The target is a CarD-like/TRCF RNAP-interacting domain-containing protein from Eubacteriales.

Target sequence: MFSIGSLIVYSGTGVCRVEAVGPPPFDPGSKVEYYTLIPLQSTGTIYVPVDTKVFMRPILSREAAQELIRRIPEIQQAQLEHLDYRMLAQRYRSFLDSHSCEDLVQLIKTAYTKSRANTRSGKKPSKVDQDFQKRAEFLLHDELSAALDIPFDEVGDYITQQVEQMKQTG

Starting nanobody, numbered sequentially rather than by an antibody scheme: QLQLVESGGGLVQAGGSLRLSCTASGSASRMGWFRQGPGKEREFVAVINLANGNAYYVDSVKGRFTISRDNAKNTLYLQMNSLKSEDTAVYYCAAFIDGPAIRLYWGKGTRVTVSS

Co-folded model of the target and the binder:
């Protein structure tokens, strides 16, 4: 049971704030209790039954988010060369469906590397790689923004700066 | 994908009437109206179930407001009668999309000002 005011990851939507628990305003006689969820980086409101089977978890703590960033250079890309687009999309989907920030980083690194290889060979990056990279970056930045209290648009630069500082202190 | 465009707002004297309209570019299971008064949080006003026509209203507007839909024009209406100064707000058209959770989306809003 998530408390009112807490921040949670709601499936593939991203970070939401729990605004309320109870009957929804559009059906006040409902016998089913709902969370009212407010996404941080998108419009709209989500009403989900409190006993839903859809994935939900608290966001990373500040400390866990910082540790993840420190481990980013050590996360290895996945080897997904020579898959057709259907198989590739299935593999990328499995990274998203784990709802793990480490898997999001792995997806991003994999898609980025494949896009670079295409460019070096005179090809355009594939739409599958680009779409999944953008989705994973959104979800990762959404959670890190919330966990670290950094503006969403600044998360990418923050990560870069933190990784560079590690090189200077090492 | 889903677009909601409200119209019909304006200035009206207390006791008067106004009709709001909303056009939608997609499909929804329910449509409705929310409003946000000055310095207040957005609140529910009315909803209609598009499958069966059943409507629900917040108590403060029951008997004064009527939600309806013109299926031929794909247009949602809110008829507001016996307006009070407390009804002054930006009125938002809303659409509810069913799924594992119910997702609610808003239009840009139309301003209604009720003068005494």
């Amino acid at each position: 049971m998530f408390s009112i005011g807490s921040l949670i990851v709601y499936s593939g939507t991203g970070v939401c704030r729990v605004e309320a628990v109870g009957p929804p305003p559009f059906d006040p006689g409902s016998k089913v209790e709902y969370y009212t969820l407010i996404p941080l980086q998108s419009t709209g409101t989500i009403y989900v039954p409190v006993d839903t089977k859809v994935f939900m978890r608290p966001i990373l703590s500040r400390e866990a988010a910082q540790e993840l960033i420190r481990r980013i250079p050590e996360i290895q890309q996945a080897q997904l060369e020579h898959l057709d687009y259907r198989m590739l999309a299935q593999r990328y989907r499995s990274f998203l469906d784990s709802h793990s920030c480490e898997d999001l980083v792995q997806l991003i690194k994999t898609a980025y590397t494949k896009s670079r290889a295409n460019t070096r060979s005179g090809k355009k990056p594939s739409k599958v790689d680009q779409d999944f990279q953008k989705r994973a970056e959104f979800l990762l930045h959404d959670e890190l923004s919330a966990a670290l209290d950094i503006p969403f648009d600044e998360v990418g630069d923050y990560i870069t700066q933190q990784v560079e500082q590690m090189k200077q202190t090492g | 994908q889903l677009q909601l465009v409200e119209s019909g707002g304006g200035l009206v004297q207390a006791g008067g009437s106004l009709r709001l309209s909303c056009t939608a570019s997609g499909s929804a299971s329910r449509m409705g109206w929310f409003r946000q008064g000055p310095g207040k949080e957005r609140e529910f006003v009315a909803v209609i179930n598009l499958a069966n026509g059943n409507a629900y209203y917040v108590d403060s507007v029951k008997g004064r407001f009527t939600i309806s839909r013109d299926n031929a024009k794909n247009t949602l209406y809110l008829q507001m009668n016996s307006l009070k100064s407390e009804d002054t707000a930006v009125y938002y058209c809303a659409a509810f999309i069913d799924g594992p959770a119910i997702r609610l989306y808003w239009g840009k809003g139309t301003r209604v000002t009720v003068s005494s």

All structures and effects on binding are computed, and none has been tested experimentally.

## Candidate 1: I102F

I102F is predicted to weaken binding greatly relative to the starting design. The binder's Ile102 rests against target Phe26 and forms a backbone hydrogen bond with target Tyr47. With phenylalanine, the nanobody cannot be placed reliably, which suggests that a rigid ring does not fit the space occupied by isoleucine. The starting design is kept.

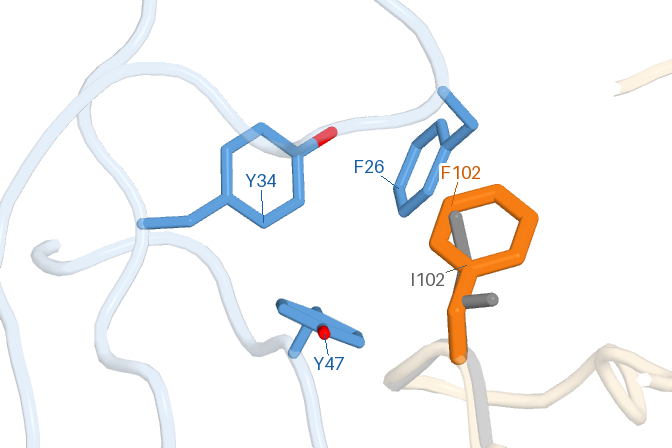
I102F, with the old side chain in gray, the new one in orange, and target Phe26, Tyr34 and Tyr47 in blue. Throughout, dashed lines are the polar contacts of just the one model drawn; the description keeps to bonds found in a majority of the models.

## Candidate 2: L104S

With L104S, computed binding goes down sharply. The binder's Leu104 lies against target Thr45 and Tyr47 and pairs its backbone with that of Thr45, whereas the serine variant yields no dependable complex. Serine could make the same backbone bond, so the missing nonpolar surface is the likelier cause. Leucine stays.

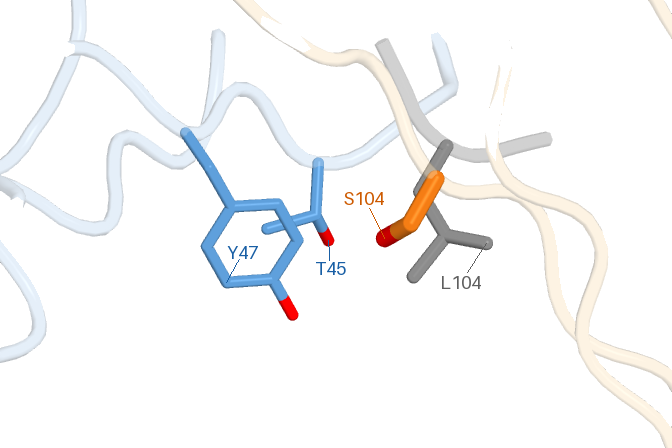
L104S beside target Thr45 and Tyr47.

## Candidate 3: Y56F and R103Y

Together, Y56F and R103Y are predicted to strengthen binding greatly, making this the best design so far. The binder's Tyr56 only grazes target Phe26, while Phe56 settles against both Phe26 and Pro28 in that loop. Binder position 103 keeps its contact with target Ile46 and switches its hydrogen bond from target Thr13 to Tyr10.

Elsewhere, binder Ile102 gains contact with target Tyr34, and binder Val47 loses its packing against target Phe26. Improved aromatic packing may explain the gain, but neither mutation can be credited alone.

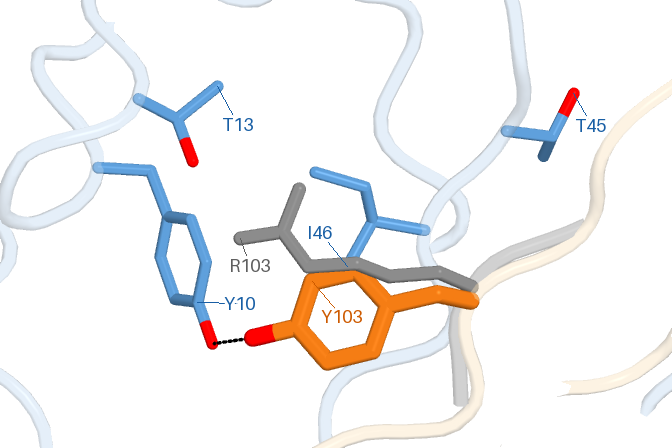
R103Y among target Tyr10, Thr13, Thr45 and Ile46.

## Candidate 4: I102L and Y103F

Predicted affinity is much lower with I102L and Y103F than for candidate 3, which is retained. Leucine moves the branch of a side chain that fits against target Phe26 and Tyr34, and phenylalanine lacks the hydroxyl available for bonding to target Tyr10. No convincing binding mode emerges, and either mutation could be responsible.

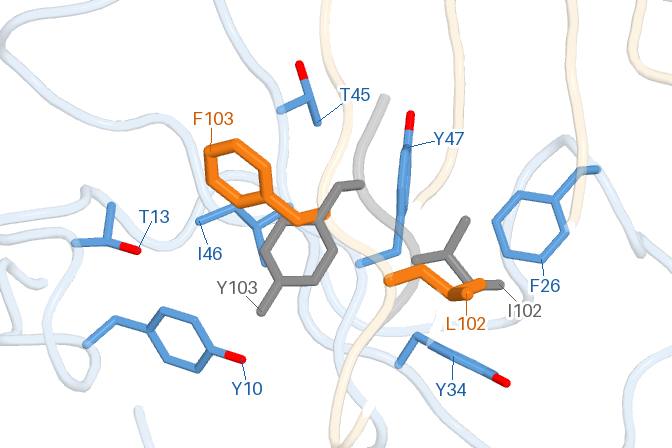
I102L and Y103F, with target residues including Tyr10, Phe26, Tyr34 and Ile46.

## Candidate 5: L104V

L104V is expected to help and is carried forward. Valine preserves the backbone bond to target Thr45 and the contact with target Tyr47, although it no longer packs against Thr45. Binder Trp106 now meets that threonine and binder Arg30 meets target Phe26, while binder Pro100 loses contact with target Val54. Valine's branching near the backbone favors extended conformations and may suit pairing with the target strand.

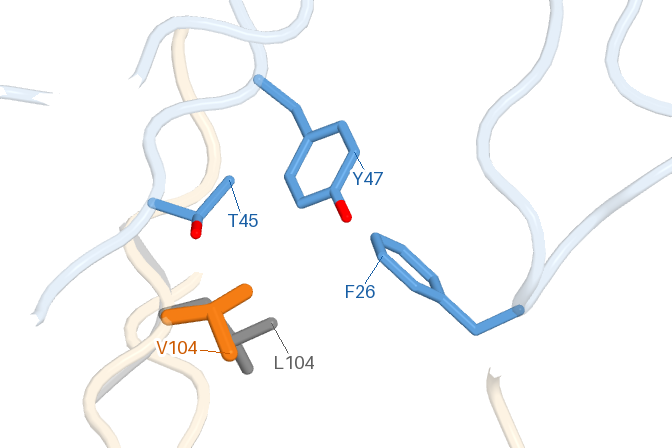
L104V near target Phe26, Thr45 and Tyr47.

## Candidate 6: F96W and V104Y

The pair F96W and V104Y is predicted to be strongly deleterious, so candidate 5 stands. In that design, binder Phe96 touches target Phe26 and binder Val104 touches target Tyr47. Enlarging both leaves the nanobody's placement uncertain, possibly through crowding at one or both sites.

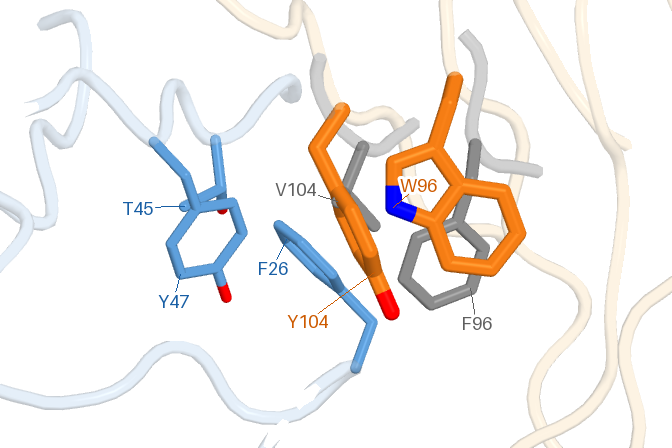
F96W and V104Y with target Phe26, Thr45 and Tyr47.

## Candidate 7: F96D and A101L

Combining F96D with A101L is expected to hurt considerably, and neither is kept. Aspartate puts a charge where the binder's ring meets target Phe26, and leucine adds bulk where the small Ala101 meets target Val48. Either could disturb the fit, but no reliable complex is available to distinguish them.

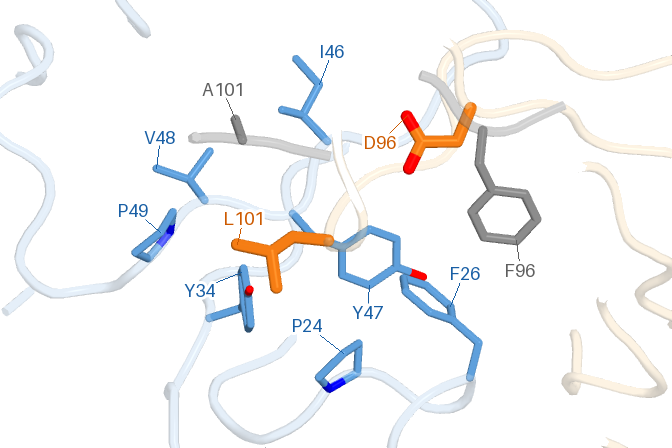
F96D and A101L laid onto the earlier design's pose, with target residues including Phe26, Val48 and Pro49.

## Candidate 8: Y103D

Y103D sends computed binding far below that of the best design so far. The binder's Tyr103 lies against target Ile46, whereas aspartate merely brushes target Thr45 and Ile46. A short, charged side chain probably cannot cover this hydrophobic part of the strand, and tyrosine is retained.

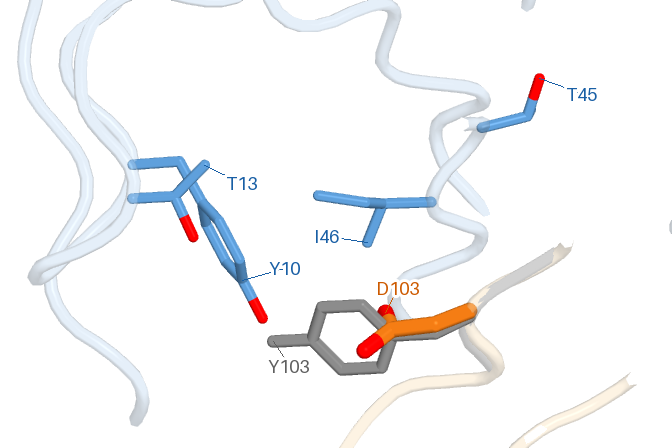
Y103D alongside target Tyr10, Thr13, Thr45 and Ile46.

## Candidate 9: V104Y

On its own, V104Y is predicted to weaken binding severely and is set aside. Valine's contacts with target Thr45 and Tyr47 give way to a poorly defined complex, plausibly because tyrosine is too large. This mutation would suffice to explain candidate 6, leaving the effect of F96W unknown.

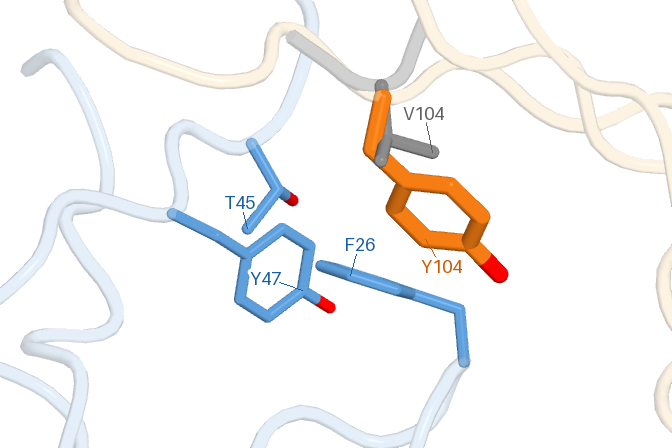
V104Y next to target Phe26, Thr45 and Tyr47.

## Candidate 10: F96L

Predicted affinity is higher with F96L, and this candidate replaces candidate 5 as the best design so far. Leucine maintains the contact with target Phe26, and binder Val104 gains packing against target Thr45. An aromatic ring thus appears unnecessary at binder position 96, where a smaller hydrophobic residue may let neighboring side chains sit closer to the target.

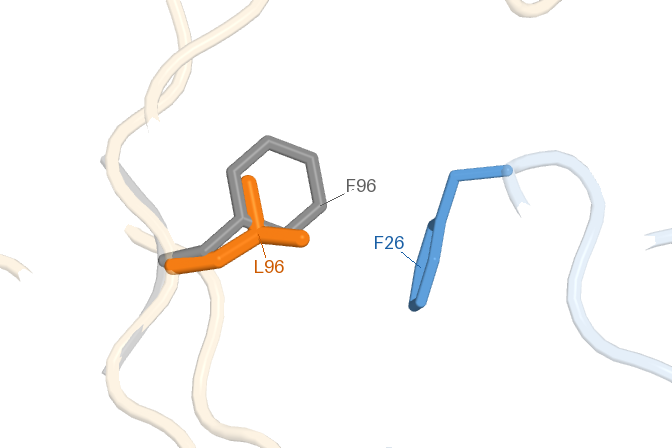
F96L beside target Phe26.

## Candidate 11: R30E and I102P

Computed binding drops steeply with R30E and I102P, and both are discarded. Both original binder residues touch target Phe26, but the variant has no trustworthy placement. Glutamate reverses the charge at position 30, while proline restricts the backbone and lacks an amide hydrogen, potentially disrupting the pairing with target Tyr47. Their contributions cannot be separated.

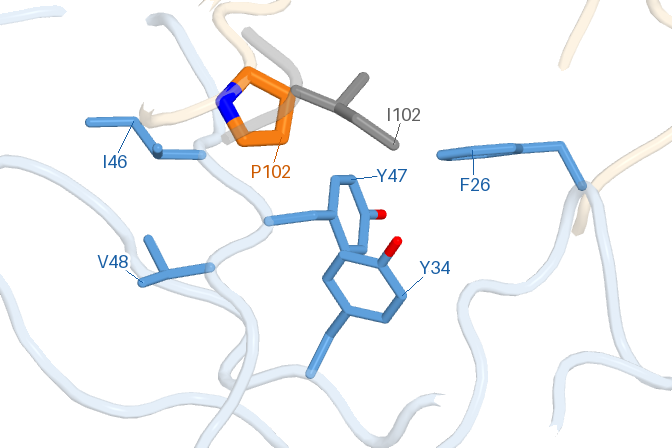
I102P superimposed on the earlier design's pose, with target Phe26, Tyr34, Ile46, Tyr47 and Val48.

## Candidate 12: R30V

R30V is predicted to be highly deleterious compared with candidate 10. The binder's Arg30 reaches target Phe26, and with valine the complex is no longer modeled with confidence. Hydrophobic character alone seems insufficient, perhaps because valine is too short. Arginine stays.

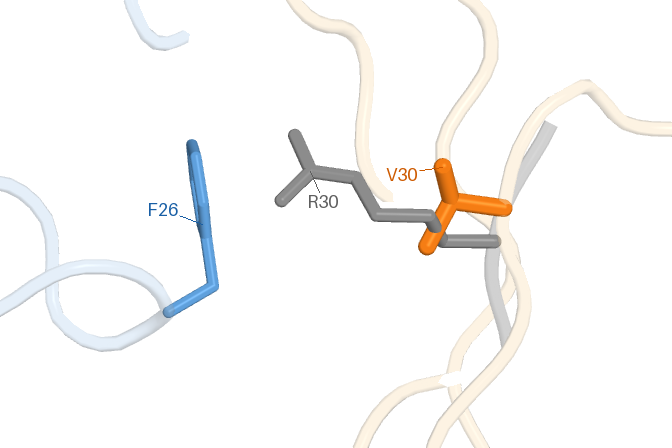
R30V near target Phe26.

## Candidate 13: R30K

R30K is expected to hurt, though less than R30V, and is not adopted. Lysine preserves the positive charge but, unlike arginine against target Phe26, makes no persistent target contact. Together, the two substitutions suggest that arginine's reach and flat guanidinium group matter beside this ring.

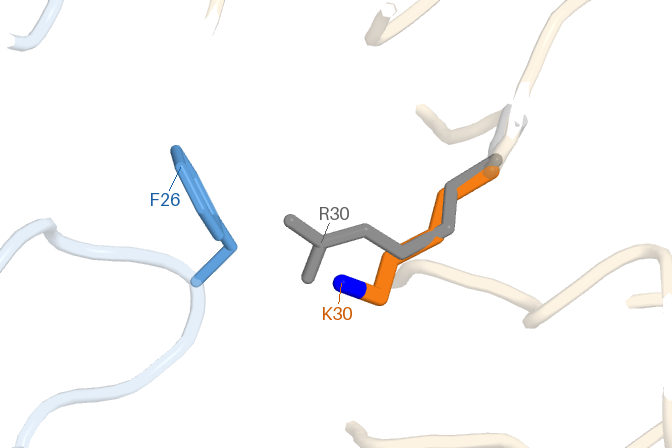
R30K with target Phe26.

## Candidate 14: I102M

With I102M, predicted affinity is far lower, so isoleucine remains. Its contacts with target Phe26, Tyr34 and Tyr47 are replaced by an uncertain binding mode. Since methionine and phenylalanine are both hydrophobic and both fare poorly, the site probably selects for isoleucine's compact, branched shape.

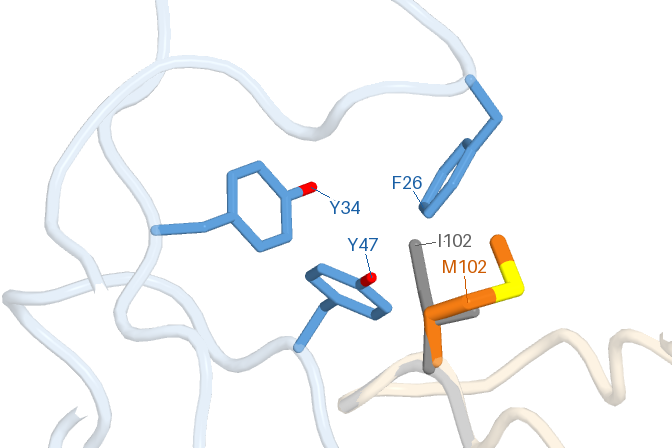
I102M among target Phe26, Tyr34 and Tyr47.

## Candidate 15: F56Y

F56Y is predicted to be neutral, and candidate 10 remains the best design so far. Either ring lies against target Phe26 and Pro28, and binder Trp106 adds a hydrogen bond to the backbone of target Thr43. Tolerance of the hydroxyl hints that R103Y drives the gain in candidate 3, although the surrounding sequence now differs.

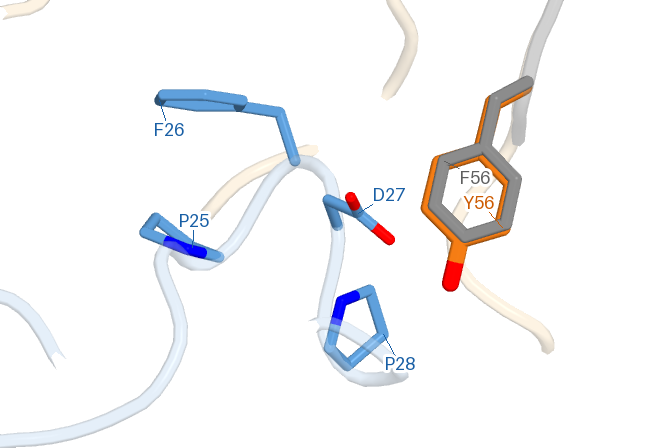
F56Y beside target Pro25, Phe26, Asp27 and Pro28.

## Candidate 16: V47D and F56I

V47D with F56I is predicted to weaken binding substantially, and the pair is dropped. Binder position 47 only skims target Phe26, before and after. Isoleucine fails to maintain the ring's contacts with target Phe26 and Pro28, and binder Val104 loses its packing against target Thr45. The cost may come from the lost ring, a charge near a hydrophobic loop, or both.

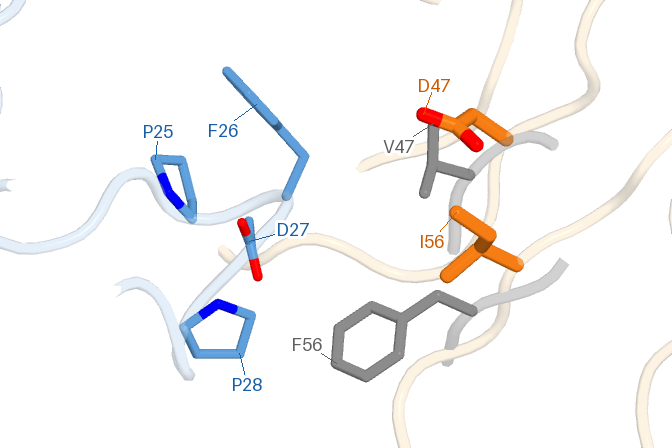
V47D and F56I near target Pro25, Phe26, Asp27 and Pro28.

## Candidate 17: F56Y and L96T

Computed binding goes down with F56Y and L96T relative to candidate 10. Threonine still touches target Phe26, but binder Tyr56 makes no lasting contact. Binder Arg30 and Ile102 lose their packing against target Phe26, as does binder Phe44 against target Pro25.

A new salt bridge from binder Arg30 to target Asp27 and hydrogen bonds from binder Gln1 to target Thr43 apparently do not compensate. Because F56Y alone appears neutral, the smaller, more polar threonine is the likelier cause.

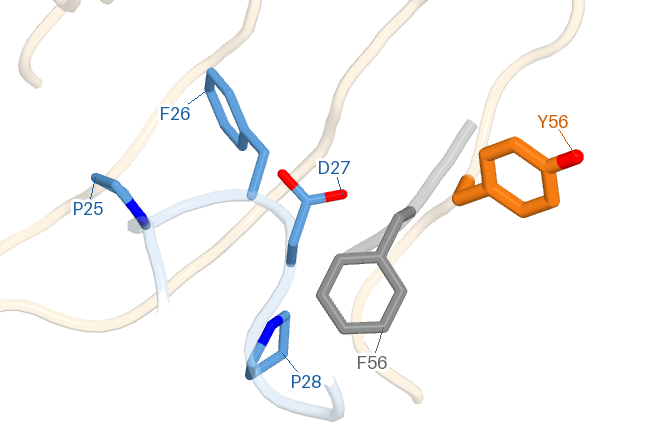
F56Y with target Pro25, Phe26, Asp27 and Pro28.

## The preferred design

Candidate 10 is the best overall. It carries Y56F, F96L, R103Y and L104V, has a confidently modeled interface, and is predicted to bind far more strongly than the starting design.

Final sequence: QLQLVESGGGLVQAGGSLRLSCTASGSASRMGWFRQGPGKEREFVAVINLANGNAFYVDSVKGRFTISRDNAKNTLYLQMNSLKSEDTAVYYCAALIDGPAIYVYWGKGTRVTVSS

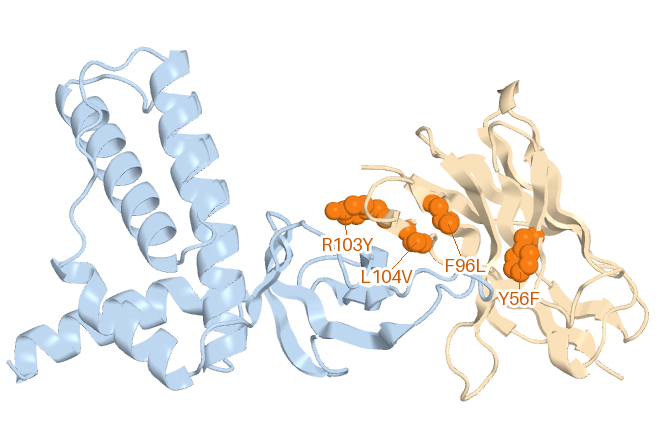
The final complex, with the target in pale blue, the binder in pale orange, and side chains that differ from the start as orange spheres.

The predictions favor a binder that surrounds the target loop containing Pro25, Phe26 and Pro28. On the binder, this calls for arginine at 30, phenylalanine or tyrosine at 56, and leucine in preference to phenylalanine or, probably, threonine at 96. Binder Phe34 and Phe44 also touch the loop, although no candidate varies them.

The predictions also favor backbone pairing with target Tyr47 and Thr45 through binder positions 102 and 104, best served by isoleucine and valine, respectively. Between them, binder Tyr103 covers target Ile46. On either side, binder Ala101 meets target Val48, and binder Trp106 contacts target Gly44 and hydrogen-bonds to target Thr45.

The modeled outcomes argue against phenylalanine or methionine at binder position 102, serine or tyrosine at 104, aspartate at 103, and valine or lysine at 30. Overall, they favor closely fitted, largely nonpolar contacts over added bulk or short polar side chains.